# Mutating a nanobody against a GntR family regulator

The target is a GntR family transcriptional regulator from Enterobacterales: MSAPSRSSPHYRRIADMLRLTITSGALRAGDRMISARKLAERERVSLPTALEALRCLEAEGLIVARPRSSYYIRLTSQPPRAEPARF

The starting nanobody, numbered sequentially along its chain: QVQLVESGGGLVQAGGSLRLSCAASGFTSDIKAMGWYRQAPGKEREFVAAIIIEFNMTYYADSVKGRFTISRDNAKNTVYLQMNSLKPEDTAVYYCAVIAEAPGPRYKFKRYWGQGTQVTVSS

A model of the two together, with the target as the first chain:
């Protein structure tokens, strides 16, 4: 069966899920991102699909790759520190 | 006019249970995730638990796994945190958080905070 198609929603849905995991705070700046291989196993998709999802996040600046290593959450703008003081 | 209203906090003895609720209203775009953070005095606000709605996936901080359960009422945009086997270390202000789609062409999400509810666990 052909893997590449004009609508390959698997990688986009996985990218959305990962993006929300970062935004929700479950993964924070500096945290190690799941590897493409473990992501493919967990989500039951092909390795190329998992790689494409991670590359989407990298292209958006949310994660950064290290040579021969995992992706990490980029130290970008984070929510303001706690805040507000008080009454 | 977005509002997040937490309730269910209070004082409880160690080993006890509490159930927090957070009702979200006023959102004009899709809510994509809901969750809880907490902040103890003198510490930074930390992640506790979240649910990613479309994928029905839940995440927990290691310190609460097995003791806390996040759930939500699909019909009411309300998220719950069932907190069992509470420890003094769980004492904090608990904040509801909602992630909604922001307007624009990018995959941008915005996080909204509730006012917080105090949970105090006495030893």
């Amino acid at each position: 069966m052909s893997a590449p198609s004009r609508s390959s929603p698997h990688y986009r849905r996985i990218a959305d899920m990962l993006r929300l995991t970062i935004t929700s705070g479950a993964l924070r700046a500096g945290d190690r991102m799941i590897s493409a291989r473990k992501l493919a196993e967990r989500e039951r998709v092909s390795l190329p699909t998992a790689l494409e999802a991670l590359r989407c996040l990298e292209a958006e600046g949310l994660i950064v790759a290290r040579p021969r290593s995992s992706y990490y959450i980029r130290l970008t703008s984070q929510p303001p520190r706690a805040e507000p003081a008080r009454f | 006019q977005v509002q997040l209203v937490e309730s269910g906090g209070g004082l409880v003895q160690a080993g006890g249970s509490l159930r927090l609720s957070c009702a979200a209203s006023g959102f004009t775009s899709d809510i994509k995730a809901m969750g809880w953070y907490r902040q103890a005095p003198g510490k930074e606000r930390e992640f506790v638990a979240a649910i990613i709605i479309e994928f029905n996936m839940t995440y927990y901080a290691d310190s609460v796994k097995g003791r806390f359960t996040i759930s939500r009422d699909n019909a009411k945009n309300t998220v719950y945190l069932q907190m069992n086997s509470l420890k003094p270390e769980d004492t904090a202000v608990y904040y509801c958080a909602v992630i909604a789609e922001a307007p624009g062409p990018r995959y941008k999400f915005k996080r909204y905070w509730g006012q917080g509810t105090q949970v105090t666990v006495s030893s």

Every structure and binding effect here is a computed prediction, and none has been measured.

1. The binder's K32, in CDR1, rests against target L20, and its F109, in CDR3, against target R19 and L20. How does K32T+F109L affect the predicted favourability of binding? It drops sharply, so the starting sequence remains the working design. The variant has no reliable pose. Both replacements are smaller and may leave target L20 poorly covered.

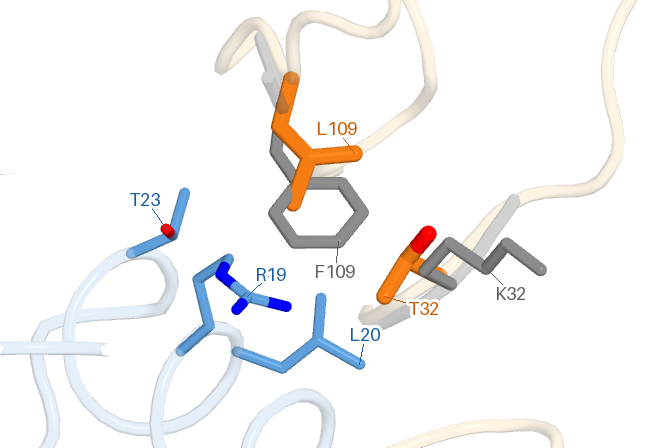
F109L and K32T, overlaid on the earlier pose, with old side chains gray, new ones orange and target R19, L20 and T23 blue. Throughout, dashed lines are the polar contacts of just the one model drawn; the text follows the consensus of the predictions, so the two can differ.

2. In the binder's CDR2, F55 touches target R13 and M17, and Y59 touches target T21 and A26. Does F55Y+Y59R+F109M reduce predicted affinity? Yes, greatly, and the mutations are dropped. No convincing complex emerges. Losing the flat rings at 59 and 109 may cost packing, though the three effects cannot be separated.

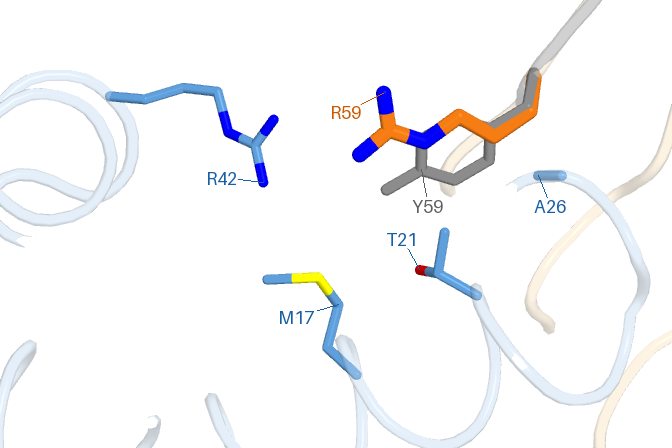
Y59R on the earlier pose, with target M17, T21, A26 and R42.

3. The binder's I99, in CDR3, lies against target T23 and S24. Is Y59M+I99F+F109K expected to increase affinity? No, a large decrease is expected, and the working design stands. The binder's placement is uncertain. Phenylalanine may crowd position 99, while lysine puts a positive charge near target R19.

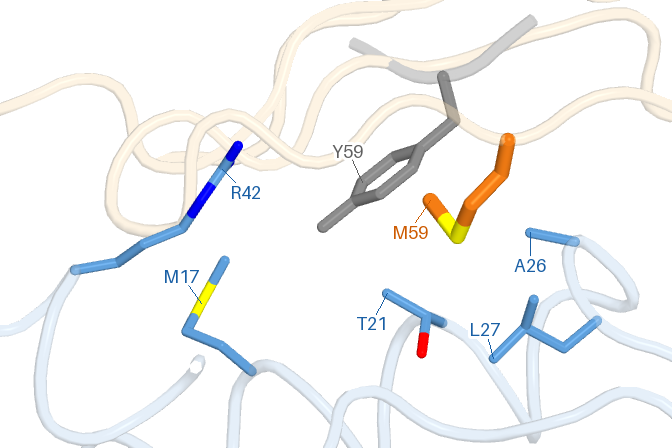
Y59M with target M17, T21, A26, L27 and R42.

4. The binder's M57, in CDR2, contacts target M17. Is the binder predicted to bind better with M57W+Y59W+F109R? No, worse, so none is kept. There is no dependable pose to inspect. Two tryptophans may be too bulky here, and arginine could repel target R19.

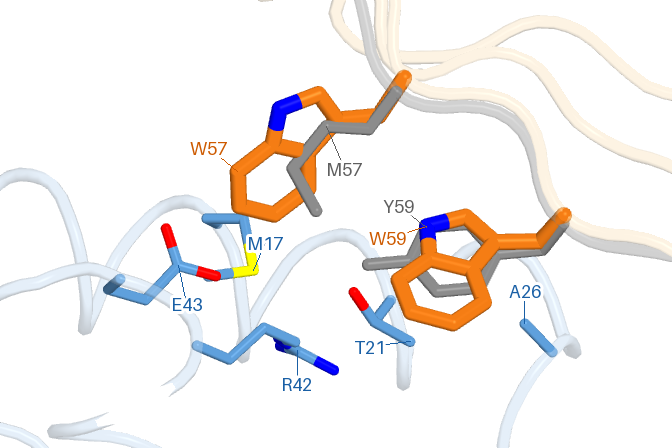
M57W and Y59W on the earlier pose, with target M17, T21, A26, R42 and E43.

5. The binder's I52, in CDR2, sits against target L20 and T21, on the same helix that binder I99 touches. Is I52V+I99N predicted to favour binding or disfavour it? It strongly disfavours it and is discarded. No pose is well defined. Shortening one side chain and making the other polar probably weakens hydrophobic packing along the helix.

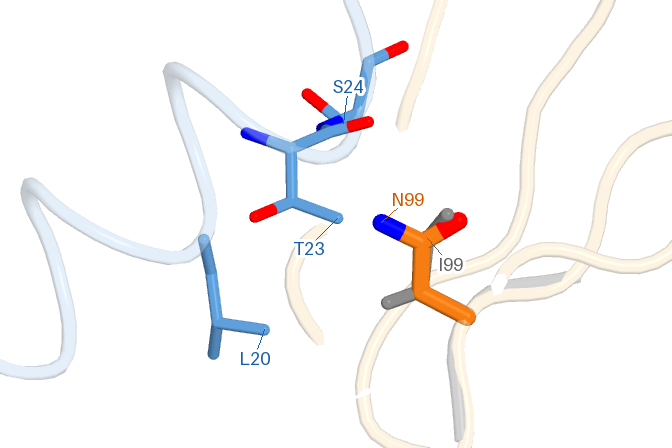
I99N on the earlier pose, with target L20, T23 and S24.

6. The binder's A50, in CDR2, only grazes target S24, whereas its F55 and Y59 lie against the target helix. What does A50L+F55T+Y59D do to predicted affinity? It reduces it greatly, and the working design is unchanged. The complex is too uncertain to read, but trading two aromatic rings for small polar groups plausibly removes useful surface.

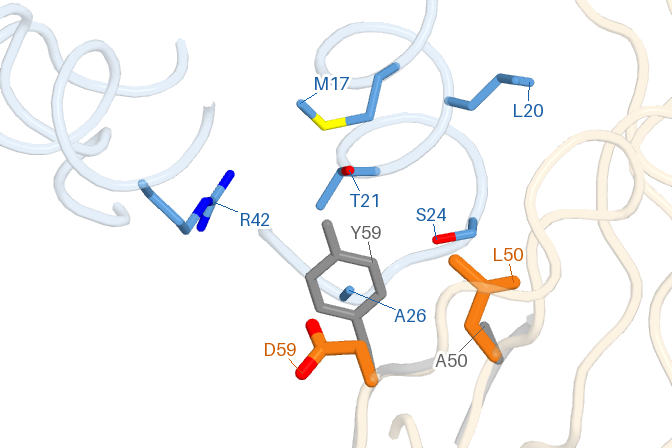
Y59D and A50L on the earlier pose, with target L20, T21, S24 and A26.

7. The binder's I52 touches target L20 and T21, while its A102, in CDR3, makes no lasting contact. How is the computed favourability of binding affected by I52L+A102N? It goes up, and this becomes the working design. L52 touches target L20, and N102 still has no steady partner. The pose shifts, and salt bridges form from binder E54 to target R13 and from binder K108 to target D16. Leucine branches farther from the backbone than isoleucine and may seat the binder differently, but neither mutation is tested alone.

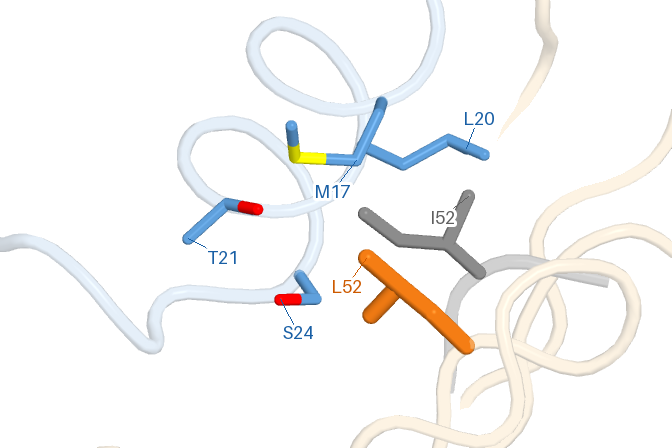
I52L with target M17, L20, T21 and S24.

8. The binder's R111, in CDR3, hydrogen-bonds to the backbone of target T23 and touches target F87, while its A50 brushes target S24. Does A50P+R111K reduce predicted affinity? No, it seems steady, and the step 7 design stays. K111 keeps the hydrogen bond and leans on T23 instead of F87. Binder P50 now meets target S24 as binder F47 leaves it, and binder L52 reaches target T21. These exchanges may roughly cancel.

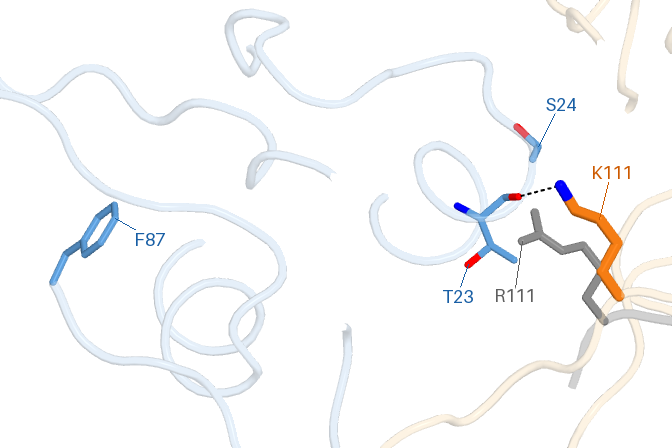
R111K with target T23, S24 and F87.

9. The binder's Y107, in CDR3, touches target R86, its Y59 covers target T21 and A26, and its R111 bonds to target T23. Is Y59M+Y107Q+R111V expected to increase affinity? No, a steep decrease is expected, and the set is dropped. No trustworthy pose results. Two rings are gone, and valine's side chain cannot donate the hydrogen bond that arginine and lysine both supply.

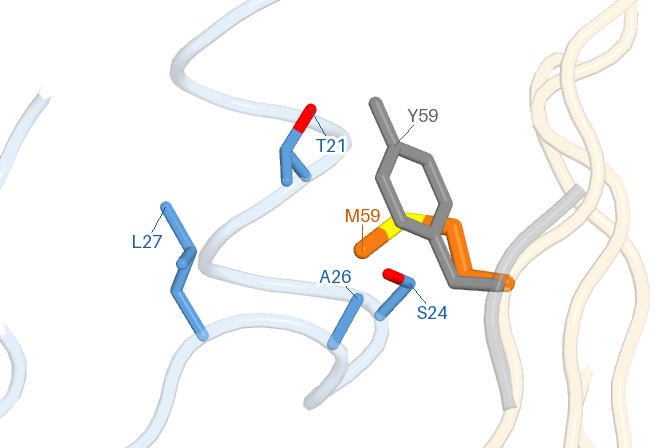
Y59M on the earlier pose, with target T21, S24, A26 and L27.

10. The binder's L52 touches target L20, and its R106 has no steady partner. Its K108 pairs with target D16 and lies against target R19. Does the modelled binder bind better with L52I+R106P+K108R? No, worse, so the working design stands. I52 still touches L20, but neither P106 nor R108 holds a target contact. The lost contacts at 108 may contribute, as may undoing the leucine at 52.

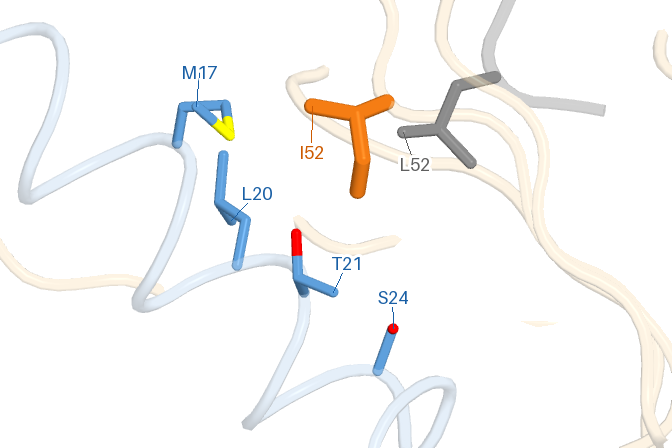
L52I with target M17, L20, T21 and S24.

11. The binder's A33, in CDR1, just reaches target L20, and its Y59 rests on target T21 and A26. Is A33W+Y59T predicted to favour binding or disfavour it? It disfavours it heavily and is set aside. The binder finds no clear placement. Tryptophan may overfill the space beside L20, and threonine probably lacks tyrosine's reach.

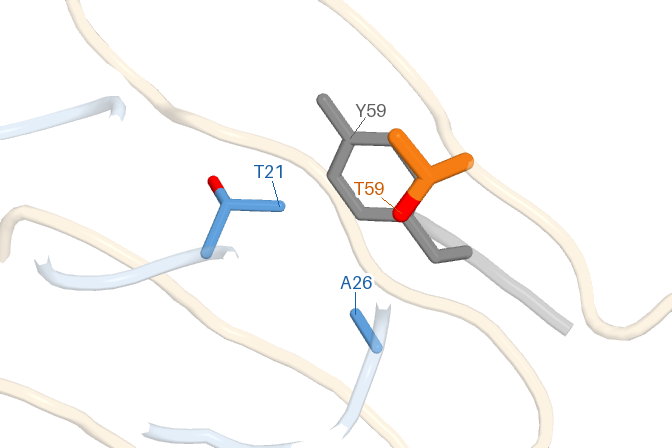
Y59T with target T21 and A26.

12. The binder's E54, in CDR2, pairs with target R13, its R106 is unengaged, and its F109 now touches target D16, R19 and L20. What does E54V+R106K+F109L do to predicted affinity? It lowers it sharply, and nothing carries forward. The pose is unresolved. Valine cannot form a salt bridge, and leucine probably covers less of the helix than a ring does.

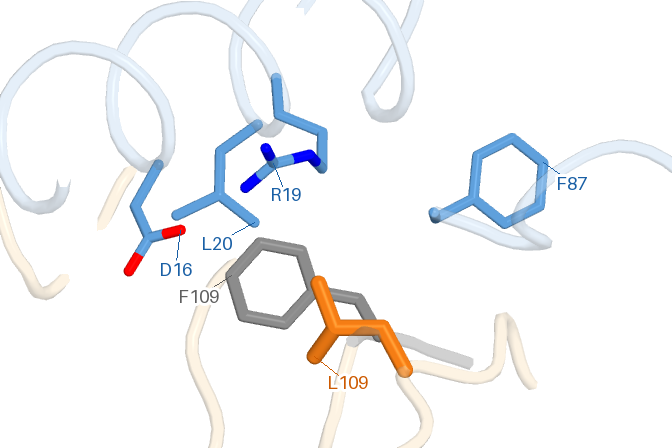
F109L on the earlier pose, with target D16, R19, L20 and F87.

13. The binder's E54 and F109 again start with those contacts. How does E54D+F109K affect the predicted favourability of binding? It falls a long way, leaving the working design in place. No credible pose appears. Aspartate keeps the charge but may be too short for target R13, and lysine seems a poor neighbour for target R19 and L20.

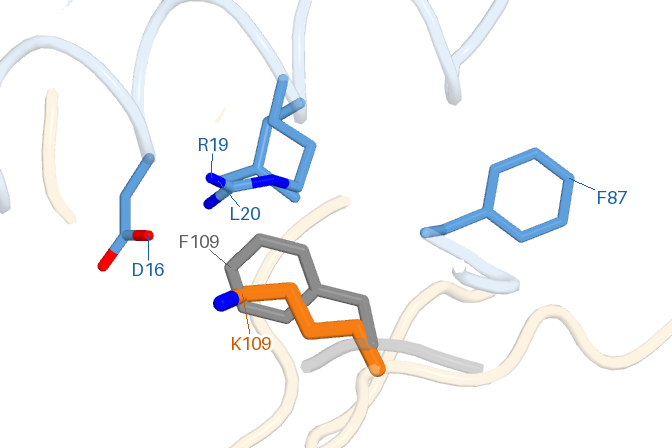
F109K on the earlier pose, with target D16, R19, L20 and F87.

14. The binder's I99 now touches target L20, T23 and S24, and its F109 shares L20. Does I99L+F109M reduce predicted affinity? Yes, it seems to decrease, and the pair is not adopted. In a shifted pose, L99 keeps T23 and S24, M109 keeps only L20, and binder K108 loses its salt bridge to target D16. Flexible methionine may be a poor substitute for a broad ring.

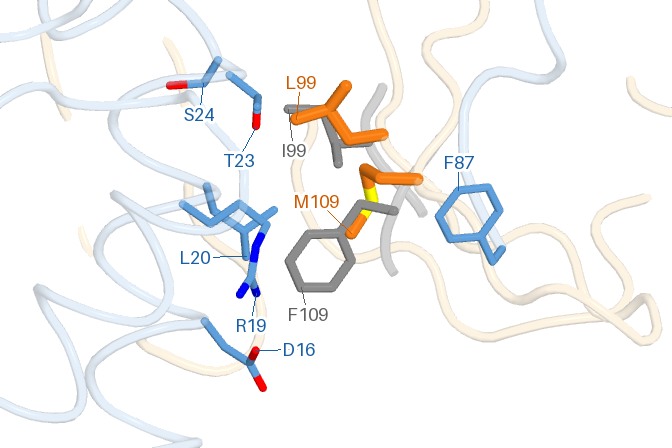
I99L and F109M with target D16, R19, L20, T23 and S24.

15. The binder's F55 lies on target R13 and M17, its Y107 on target R86, and its F109 on target D16, R19 and L20. Is F55W+Y107N+F109N expected to increase affinity? No, a large decrease is expected, so the step 7 design remains. The geometry is unreliable, but the asparagines probably give up packing that a larger ring at 55 cannot replace.

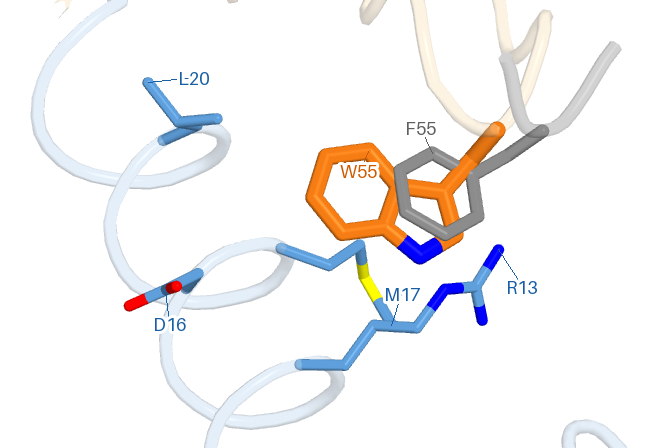
F55W with target R13, D16, M17 and L20.

16. The binder's A33 grazes target L20, which its I99 and F109 both touch. Is the binder predicted to bind better with A33V+I99L+F109Y? Yes, better, and this becomes the working design. The pose shifts: V33 presses on target L20, L99 keeps only target T23, and Y109 touches target R19, L20 and P80. Binder Y107 meets target P79, and binder R106 and K108 form backbone-to-backbone hydrogen bonds with target A82 and P80, respectively. Binder F47 leaves target S24, and the K108 salt bridge to target D16 disappears. The new loop contacts may outweigh these losses. Since I99L also appears in step 14, the difference probably involves V33, Y109 or both.

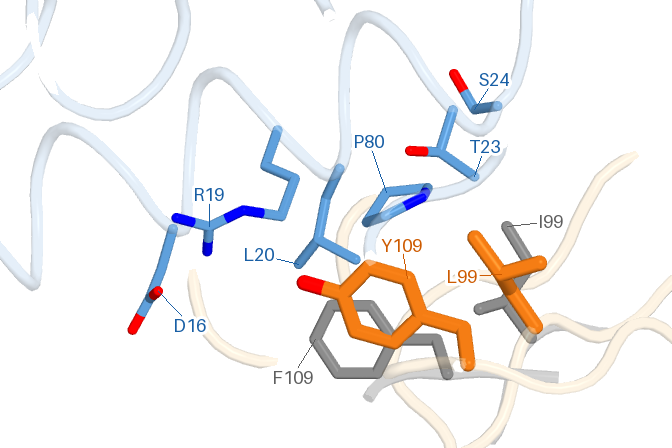
F109Y and I99L with target R19, L20, T23, S24 and P80.

The best design carries A33V+I52L+I99L+A102N+F109Y. It is predicted to bind far better than the start, with moderate confidence in its interface: QVQLVESGGGLVQAGGSLRLSCAASGFTSDIKVMGWYRQAPGKEREFVAAILIEFNMTYYADSVKGRFTISRDNAKNTVYLQMNSLKPEDTAVYYCAVLAENPGPRYKYKRYWGQGTQVTVSS

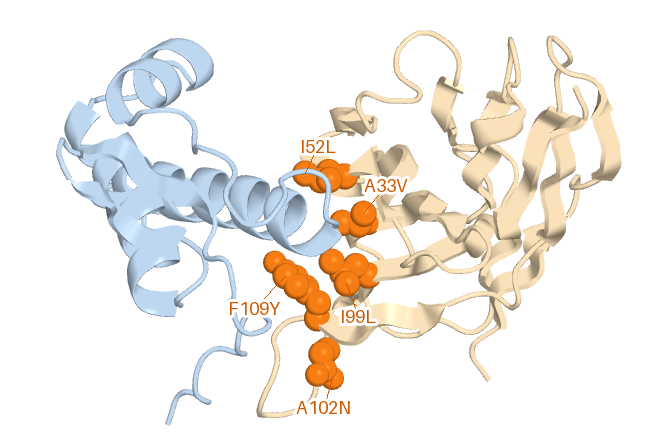
The final complex, with the target pale blue, the binder pale orange and the mutated side chains as orange spheres.

The predictions favour hydrophobic cover for the target helix from R13 to S24. Binder K32, V33, L52 and Y109 surround target L20, while binder L52, F55 and M57 meet target M17. Medium-sized aliphatic side chains appear to suit binder positions 33, 52 and 99, and aromatic rings suit 55, 59 and 109.

Hydrogen bonds complete the modelled interface. Binder Y59 bonds to target T21, while binder Y37 and R111 bond to the backbones of target S24 and T23. Lysine also seems to serve at 111. Binder residues 106 to 109 engage the target loop around P80, partly through their backbone, and the salt bridge to target D16 appears dispensable.

The predictions argue against replacing binder Y59, putting a non-aromatic residue at 109, or introducing tryptophan at 33, 55 or 57. Every such variant fares worse, though each carries other mutations too, so these cautions remain inferences.